The target is a cupin type-2 domain-containing protein from Burkholderiales.

Target sequence: MDAARKQGQSGAVYDIVSRVRLVEERNYRVTQITMQGDQRSPWHVHTEIEDLFYITAGVLRITQHNPPETREIHAGESFSIQAKRPHFIEVADKRTVSFLLIQGYGQCDFNVVEDPNQPMTNGDT

Starting nanobody, numbered sequentially rather than by an antibody scheme: EVQLVESGGGLVQTGDSLRLSCAASGSVSSNNIMAWFRQAPGKQRELVARVLTKSRIQYADFAKVRFTISRDTAKQTVYLQMSSLRPEDTAVYYCAVDVDEDDYWGQGTQVTVSS

In silico complex, binder last:
């Protein structure tokens, strides 16, 4: 084993309990994700695909920008994020949330960006 | 197809400095999160430092003062500069990268700090 590992528990590059790729095809993928406590993703953007979240347990909080929006999504509910919108996700209630993330149709990417509420200090000089 | 190769580990004395390097192959860019983790014998793997963006760096509490993470995007390489090393810093140090929500890990480099 010389490259990739699926990781839960403070393992990965950002903290999640588990990430399991259930389907990976050229233009879409389905991932099962569990997060807990204070875990959250960084702010990021997808250039082509949409995210569809389907919550299976707990409550997920999704914060977007362009325009600003925050939603809490409960078990049995779904929510989608359009391509090119910066966003992050977090556990809403400090407990555990599990969900399916369906991403597509198109090239899946993950581009970390600066917090859009934190203006560039060296910006456009 | 991303591979990570750590280097720069070794045996040093308390108070020494050491720089770890991690070379990434494949499609890695400045938009990908890179990090250093460590695992001492009998302990869980723990974060040392993370570069999320060019301006966002996270350090574990134990690393904030003594360690510096940096990235050379042209070489697809991340560094960990460790100073004032202590015996409790003895561990295998792992490089990691997130590429499109897949985590890739290196094989690790051993750092041993003698008292």
């Amino acid at each position: 084993m010389d490259a990739a590992r699926k990781q839960g528990q403070s393992g990965a590059v950002y903290d999640i309990v588990s990430r399991v790729r259930l389907v990976e095809e050229r233009n879409y993928r389905v991932t099962q994700i569990t997060m807990q406590g204070d875990q959250r993703s960084p702010w990021h953007v997808h250039t082509e695909i949409e995210d569809l979240f389907y919550i299976t347990a707990g409550v997920l909080r999704i914060t977007q920008h362009n325009p600003p929006e925050t939603r809490e999504i409960h078990a049995g509910e779904s929510f989608s994020i359009q391509a090119k919108r910066p966003h992050f996700i977090e556990v809403a209630d400090k407990r555990t949330v599990s969900f399916l993330l369906i991403q597509g149709y198109g090239q899946c990417d993950f581009n970390v960006v600066e917090d859009p509420n934190q203006p560039m200090t060296n910006g456009d000089t | 197809e991303v591979q990570l190769v750590e280097s720069g580990g070794g045996l040093v004395q308390t108070g020494d400095s050491l720089r770890l390097s991690c070379a990434a192959s494949g499609s890695v860019s400045s938009n990908n999160i890179m990090a250093w983790f460590r695992q001492a014998p009998g302990k869980q793997r723990e974060l040392v430092a993370r570069v999320l963006t060019k301006s966002r760096i996270q350090y574990a509490d134990f690393a904030k003062v003594r360690f510096t993470i940096s990235r050379d995007t042209a070489k697809q390489t991340v560094y960990l500069q460790m100073s004032s090393l202590r015996p409790e810093d003895t561990a295998v140090y792992y490089c990691a990268v997130d590429v499109d929500e897949d985590d890739y890990w290196g094989q690790g480099t051993q750092v041993t700090v003698s008292s």

All structures and binding outcomes here are computed predictions, not measurements.

Q: What happens on changing glutamate 101 to leucine in the nanobody's CDR3?

A: The edit is predicted to destabilize the complex, so the starting design remains the current lead, the baseline for each trial. Glu101 forms a salt bridge with target Arg29 and hydrogen bonds to Tyr14 and Gln103. Leucine's side chain can do neither, which may explain why the variant cannot be placed reliably.

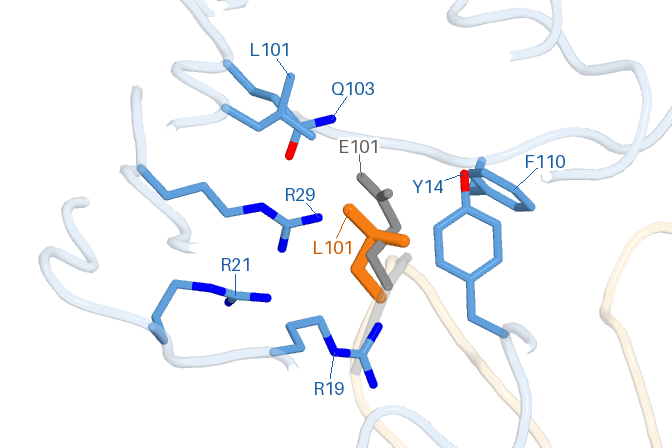
Glutamate 101 to leucine near target Tyr14, Arg29 and Gln103, with the old side chain gray, the new one orange and target residues blue. These views use one predicted model apiece and draw its polar contacts as dashes; some don't hold up in repeat predictions, and the text doesn't count them.

Q: What about threonine 53 to histidine in CDR2, with aspartate 103 to alanine in CDR3?

A: Together they are predicted to strongly destabilize the complex. Thr53 hydrogen bonds to target Glu114, and Asp103 pairs with target Arg19. Histidine is bulkier and alanine has no charge, but with the variant's pose uncertain, neither can be singled out.

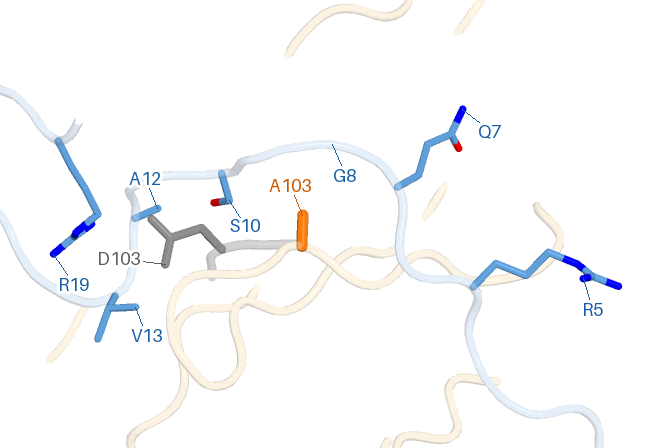
Aspartate 103 to alanine, with target Ala12, Val13 and Arg19.

Q: How does CDR2 take lysine 54 to proline and glutamine 58 to asparagine?

A: This pair is predicted to stabilize the complex and enters the current lead. Position 54 only grazes target Glu114 before and after, and position 58 has no lasting target contact. Proline might stiffen the loop, but the contacts don't explain the gain.

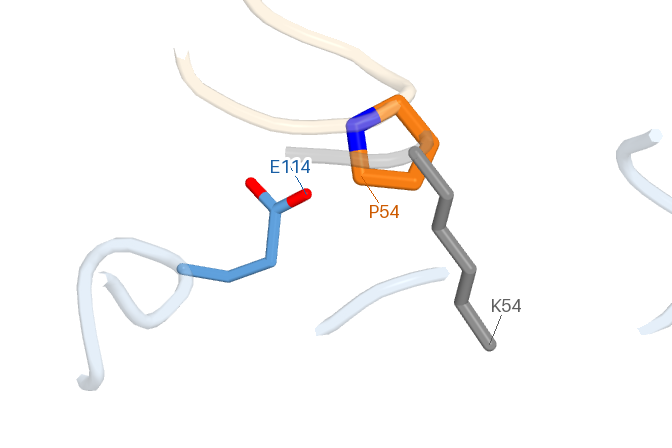
Lysine 54 to proline, with target Glu114.

Q: What comes of asparagine 31 to histidine in CDR1, plus arginine 56 to asparagine and isoleucine 57 to serine in CDR2?

A: The trial is predicted to stabilize the complex, and all three edits carry forward. His31 keeps asparagine's contact with target Asn111 and its backbone pairing with Val112, and adds a hydrogen bond to the Val112 backbone. Asn56 and Ser57 make no consistent target contact. The added bond may help, though this trial cannot apportion credit.

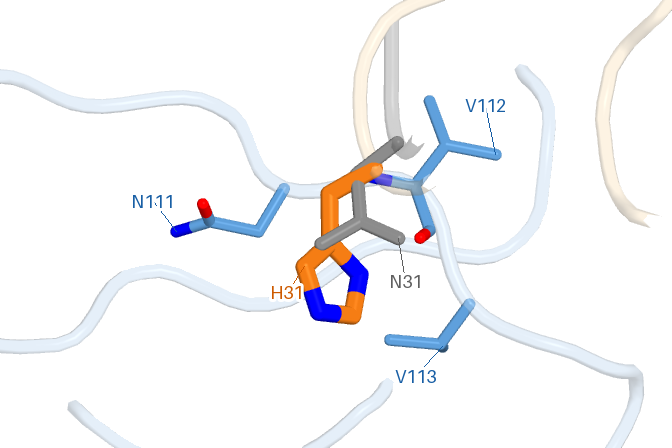
Asparagine 31 to histidine, with target Asn111, Val112 and Val113.

Q: In CDR3, what does aspartate 98 to asparagine do?

A: It is predicted to destabilize the complex. Asn98 still rests against target Val13 but loses the salt bridge to Arg19. The pose shifts, and binder Glu101 loses hydrogen bonds to target Tyr14 and Arg21. Since the side chains are similar in size, the missing charge is the likely cause.

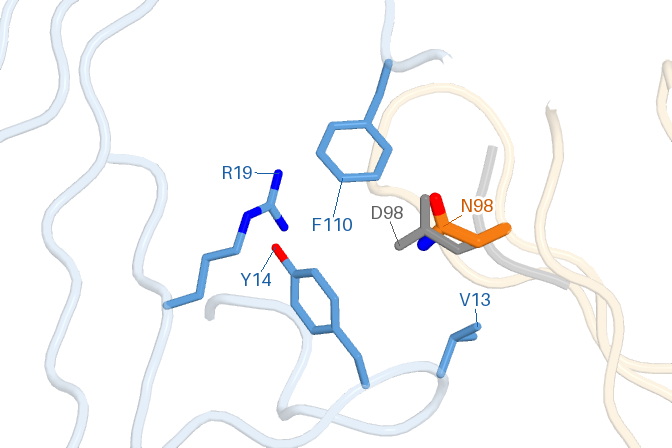
Aspartate 98 to asparagine, with target Val13 and Arg19.

Q: Suppose we combine histidine 31 to leucine, serine 55 to proline and valine 97 to proline, one edit in each CDR?

A: The combination is predicted to destabilize the complex severely. No dependable pose emerges. In the current lead, His31 hydrogen bonds to target Val112 and Ser55 to Glu114, while Val97 just brushes Val13. Proline lacks both serine's hydroxyl and a backbone NH, and could also distort either loop.

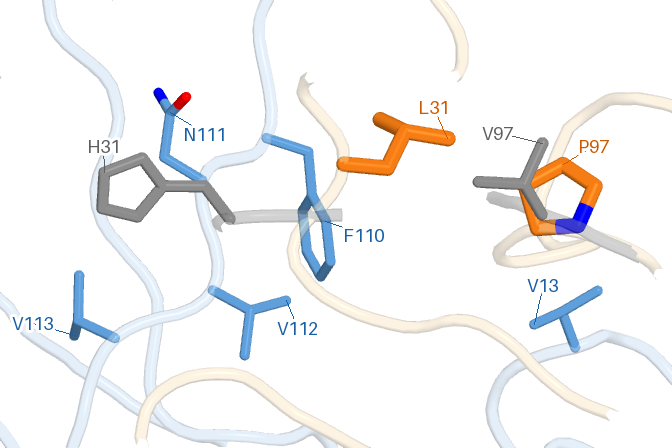
Histidine 31 to leucine and valine 97 to proline, overlaid on the earlier pose near target Val13 and Val112.

Q: And aspartate 98 to glutamine?

A: The edit is predicted to destabilize the complex. Gln98 keeps contact with target Val13 and reaches Tyr14 and Phe110, but the Arg19 salt bridge goes, as do binder Glu101's bonds to Tyr14 and Arg21. Extra contact apparently cannot replace the charge.

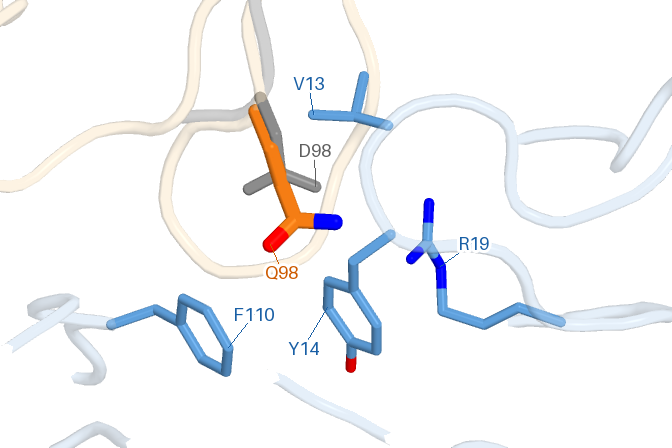
Aspartate 98 to glutamine, with target Val13, Tyr14, Arg19 and Phe110.

Q: How does CDR3 respond to aspartate 98 to phenylalanine, glutamate 101 to threonine and aspartate 103 to glutamate?

A: These edits are predicted to greatly destabilize the complex. The variant's placement is unreliable. It gives up the acids that pair with target Arg19 and Arg29, a plausible cause, while also lengthening the residue that lies against target Val13 at position 103.

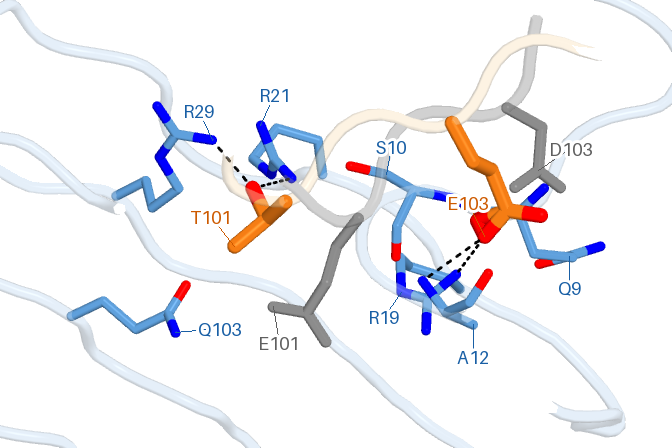
Glutamate 101 to threonine and aspartate 103 to glutamate, with target Ala12, Arg19, Arg21 and Arg29.

Q: What follows from aspartate 100 to asparagine, also in CDR3?

A: This edit is predicted to stabilize the complex and joins the current lead. Asn100 keeps the backbone bond to target Arg29 and the contact with Asp109. It trades a hydrogen bond to the Phe110 backbone for new ones to Arg29 and the Cys108 backbone, while binder Glu101 lets go of Tyr14. An amide probably suits this spot because it both donates and accepts hydrogen bonds without putting negative charge beside Asp109.

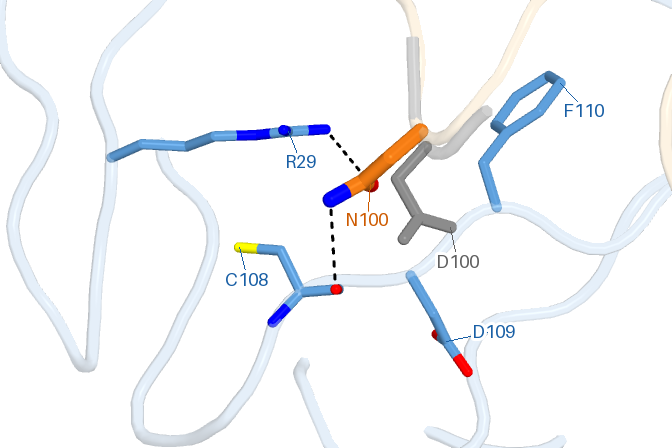
Aspartate 100 to asparagine, with target Arg29, Cys108, Asp109 and Phe110.

Q: What about threonine 53 to isoleucine, valine 97 to methionine and aspartate 102 to tyrosine?

A: The set is predicted to destabilize the complex sharply. It removes the hydroxyl at position 53, which hydrogen bonds to target Glu114, and the CDR3 acid that pairs with target Arg21. Either loss could matter, as could methionine's length, but the pose is too uncertain to tell.

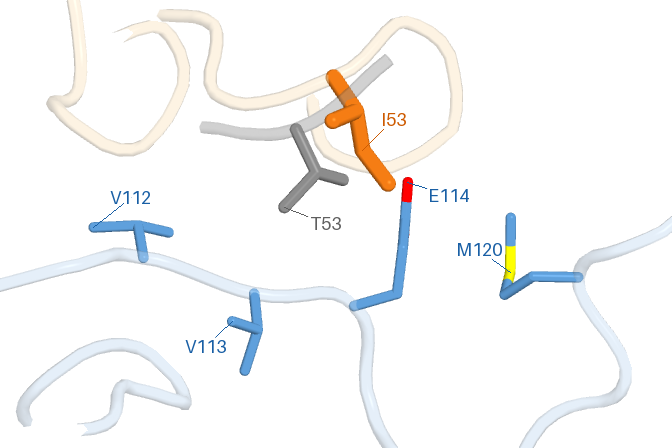
Threonine 53 to isoleucine, overlaid on the earlier pose near target Val113 and Glu114.

Q: Does valine 97 to threonine make a difference?

A: It is predicted to leave the complex about as stable, and the current lead keeps valine. These similarly shaped residues both only skim target Val13, so the new hydroxyl seems to have little to act on.

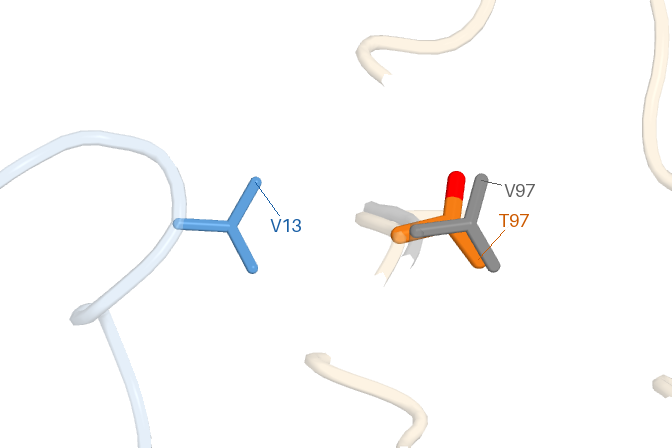
Valine 97 to threonine, with target Val13.

Q: How does glutamate 101 to valine fare?

A: Valine is predicted to strongly destabilize the complex. It lies against target Tyr14, Arg19 and Phe110, but loses the Arg29 salt bridge and the backbone bond to Arg21. Binder Asp98 also loses its pairing with Arg19, though Asp102 gains one with target Lys6. As with leucine, a hydrocarbon seems a poor match for these arginines.

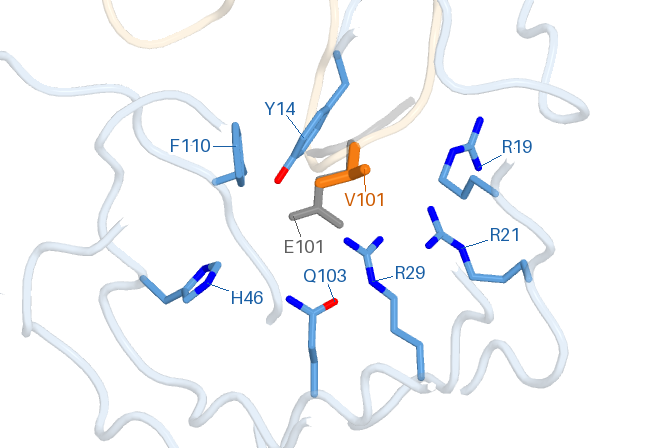
Glutamate 101 to valine, with target Arg19, Arg21, Arg29 and Phe110.

Q: What if we make isoleucine 33 to leucine in CDR1, glutamate 101 to threonine and aspartate 103 to arginine?

A: The trial is predicted to destabilize the complex heavily. No trustworthy pose results. The salt bridge to target Arg29 is no longer possible, and Arg103 brings positive charge toward an already basic surface. Leucine may also fit differently against target Val13, Pro42 and Val112.

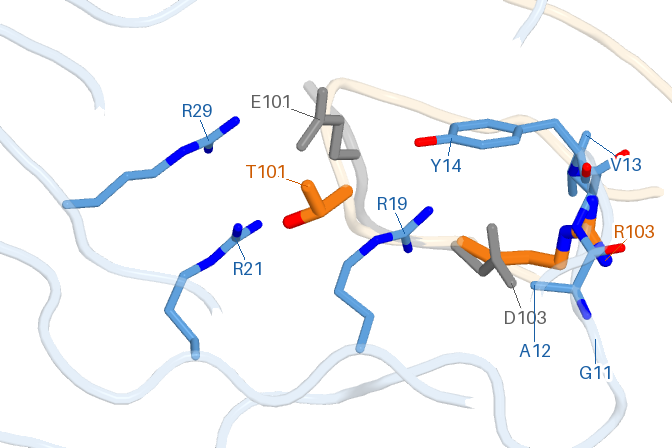
Glutamate 101 to threonine and aspartate 103 to arginine, overlaid on the earlier pose near target Val13, Arg19 and Arg29.

Q: What is the effect of asparagine 100 to leucine?

A: This single edit is predicted to greatly destabilize the complex. Leucine is close to asparagine in size, but its side chain cannot hydrogen bond to target Arg29 or Cys108. The variant has no reliable placement, and the site appears to need polarity.

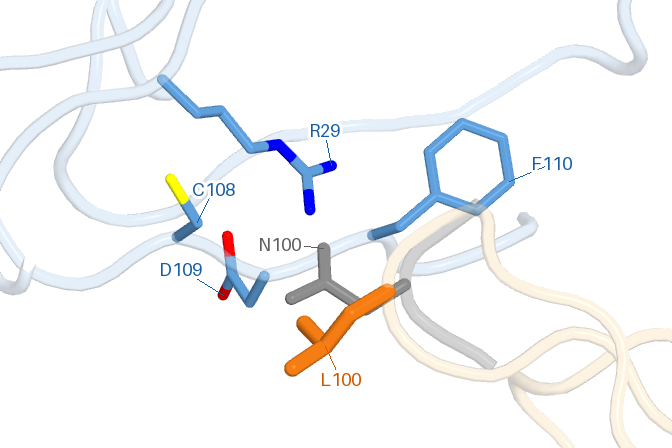
Asparagine 100 to leucine, with target Arg29, Cys108 and Asp109.

Q: Back in CDR1, what about histidine 31 to isoleucine?

A: Isoleucine is predicted to destabilize the complex. Position 31 loses its hold on target Asn111 and Val112, and binder Asn32 bonds to the Phe110 and Val112 backbones instead. Branching close to the backbone may disfavor the original pairing.

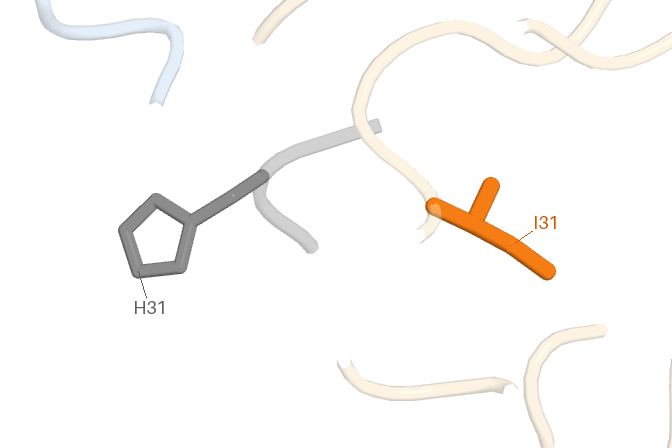
Histidine 31 to isoleucine, with the old binder overlaid on the new pose and no target residue near enough to draw.

Q: And isoleucine 33 to arginine?

A: The edit is predicted to destabilize the complex severely. Ile33 nestles against target Val13, Pro42 and Val112. Arginine keeps only Val112 of these and reaches to Phe110, while the pose shifts and binder His31 loses its bonds to Val112. A long, charged side chain probably misfits this nonpolar patch.

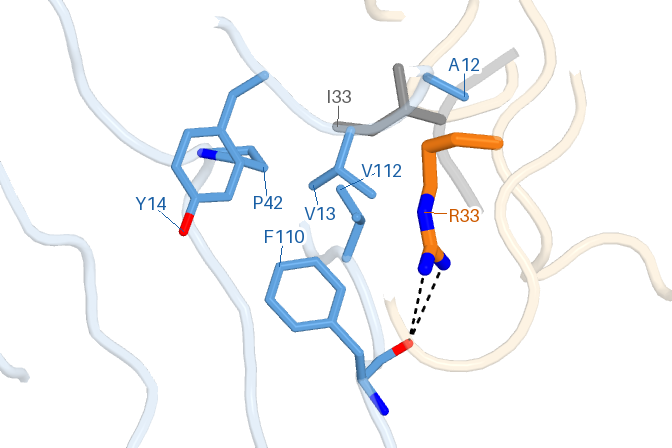
Isoleucine 33 to arginine, with target Val13, Pro42, Phe110 and Val112.

Q: What do alanine 96 to threonine, aspartate 98 to glutamate and aspartate 103 to serine do in CDR3?

A: Jointly they are predicted to strongly destabilize the complex. Glu98 keeps the charge but bonds to the backbone of target Val13 instead of pairing with Arg19. Ser103 loses aspartate's bond to that backbone, Thr96 makes no lasting contact, and the pose moves. Side-chain length may matter at 98, though that edit is not isolated.

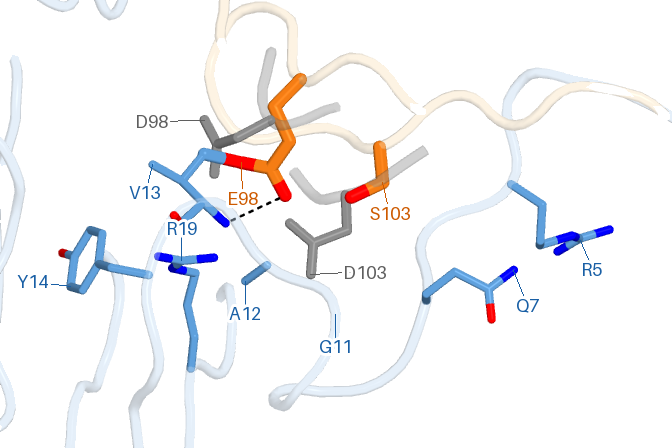
Aspartate 103 to serine and aspartate 98 to glutamate, with target Ala12, Val13 and Arg19.

Q: What does histidine 31 to leucine do by itself?

A: It is predicted to destabilize the complex. Leu31 keeps the contact with target Asn111 and the backbone pairing with Val112, but lacks histidine's additional bond to Val112. That suggests the ring's hydrogen bonding contributes.

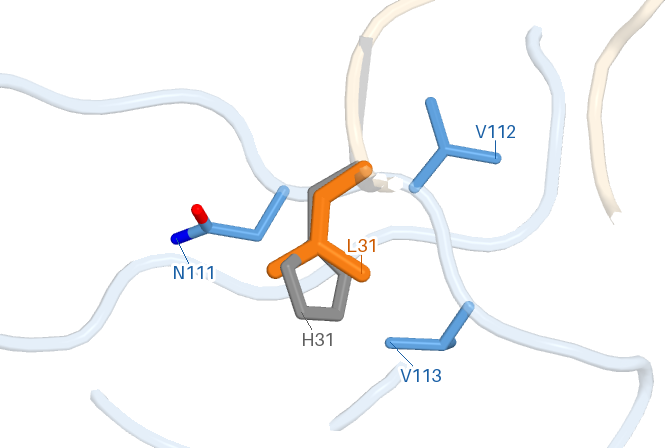
Histidine 31 to leucine, with target Asn111 and Val112.

Q: How about threonine 53 to valine, serine 55 to arginine and aspartate 98 to isoleucine?

A: This trio is predicted to destabilize the complex sharply. Val53 still touches target Glu114 but cannot hydrogen bond to it. Arg55 loses serine's bonds to Glu114 and only grazes it, despite the opposite charge. Ile98 stays against target Val13 without the Arg19 salt bridge. Any of these losses could contribute.

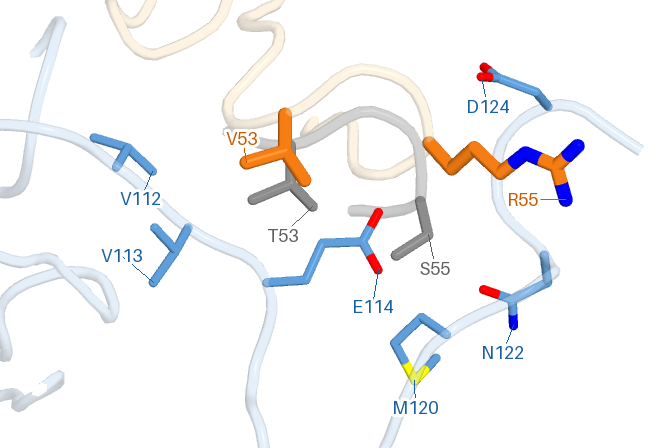
Threonine 53 to valine and serine 55 to arginine, with target Val113, Glu114 and Met120.

The best design overall carries His31, Pro54, Asn56, Ser57, Asn58 and Asn100. Its modelled interface is confident, and these edits together are predicted to greatly stabilize the complex relative to the start.

Final sequence: EVQLVESGGGLVQTGDSLRLSCAASGSVSSHNIMAWFRQAPGKQRELVARVLTPSNSNYADFAKVRFTISRDTAKQTVYLQMSSLRPEDTAVYYCAVDVNEDDYWGQGTQVTVSS

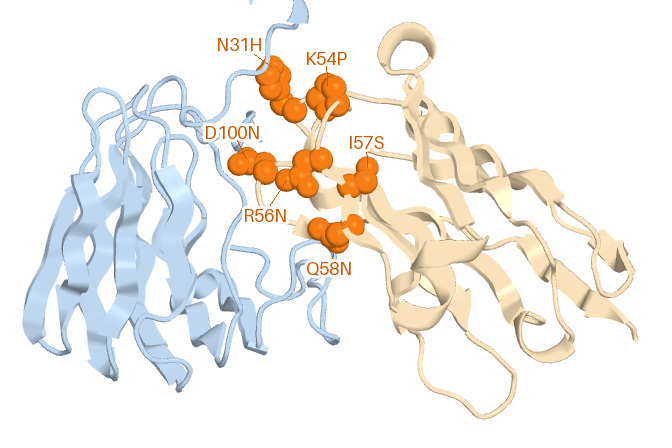
The final complex, with the target pale blue, the binder pale orange and side chains that differ from the start as orange spheres.

The predictions favor a CDR3 that meets the target's arginines with acids: Asp98 for Arg19, Glu101 for Arg29 and, less directly tested, Asp102 for Arg21. At position 100, beside target Asp109, they prefer neutral, polar asparagine to aspartate or leucine.

Along the target's Asn111 to Glu114 stretch, they favor hydrogen bonds: histidine at binder position 31, and apparently the small hydroxyls of Thr53 and Ser55. Those two, like Asp103 against target Val13, were only changed in combination. Position 33 seems to need a compact hydrophobic side chain for target Val13, Pro42 and Val112.

The edits to avoid, by these predictions, are removing the charge at 98 or 101, putting aliphatic side chains at 31 or 100, and placing arginine at 33.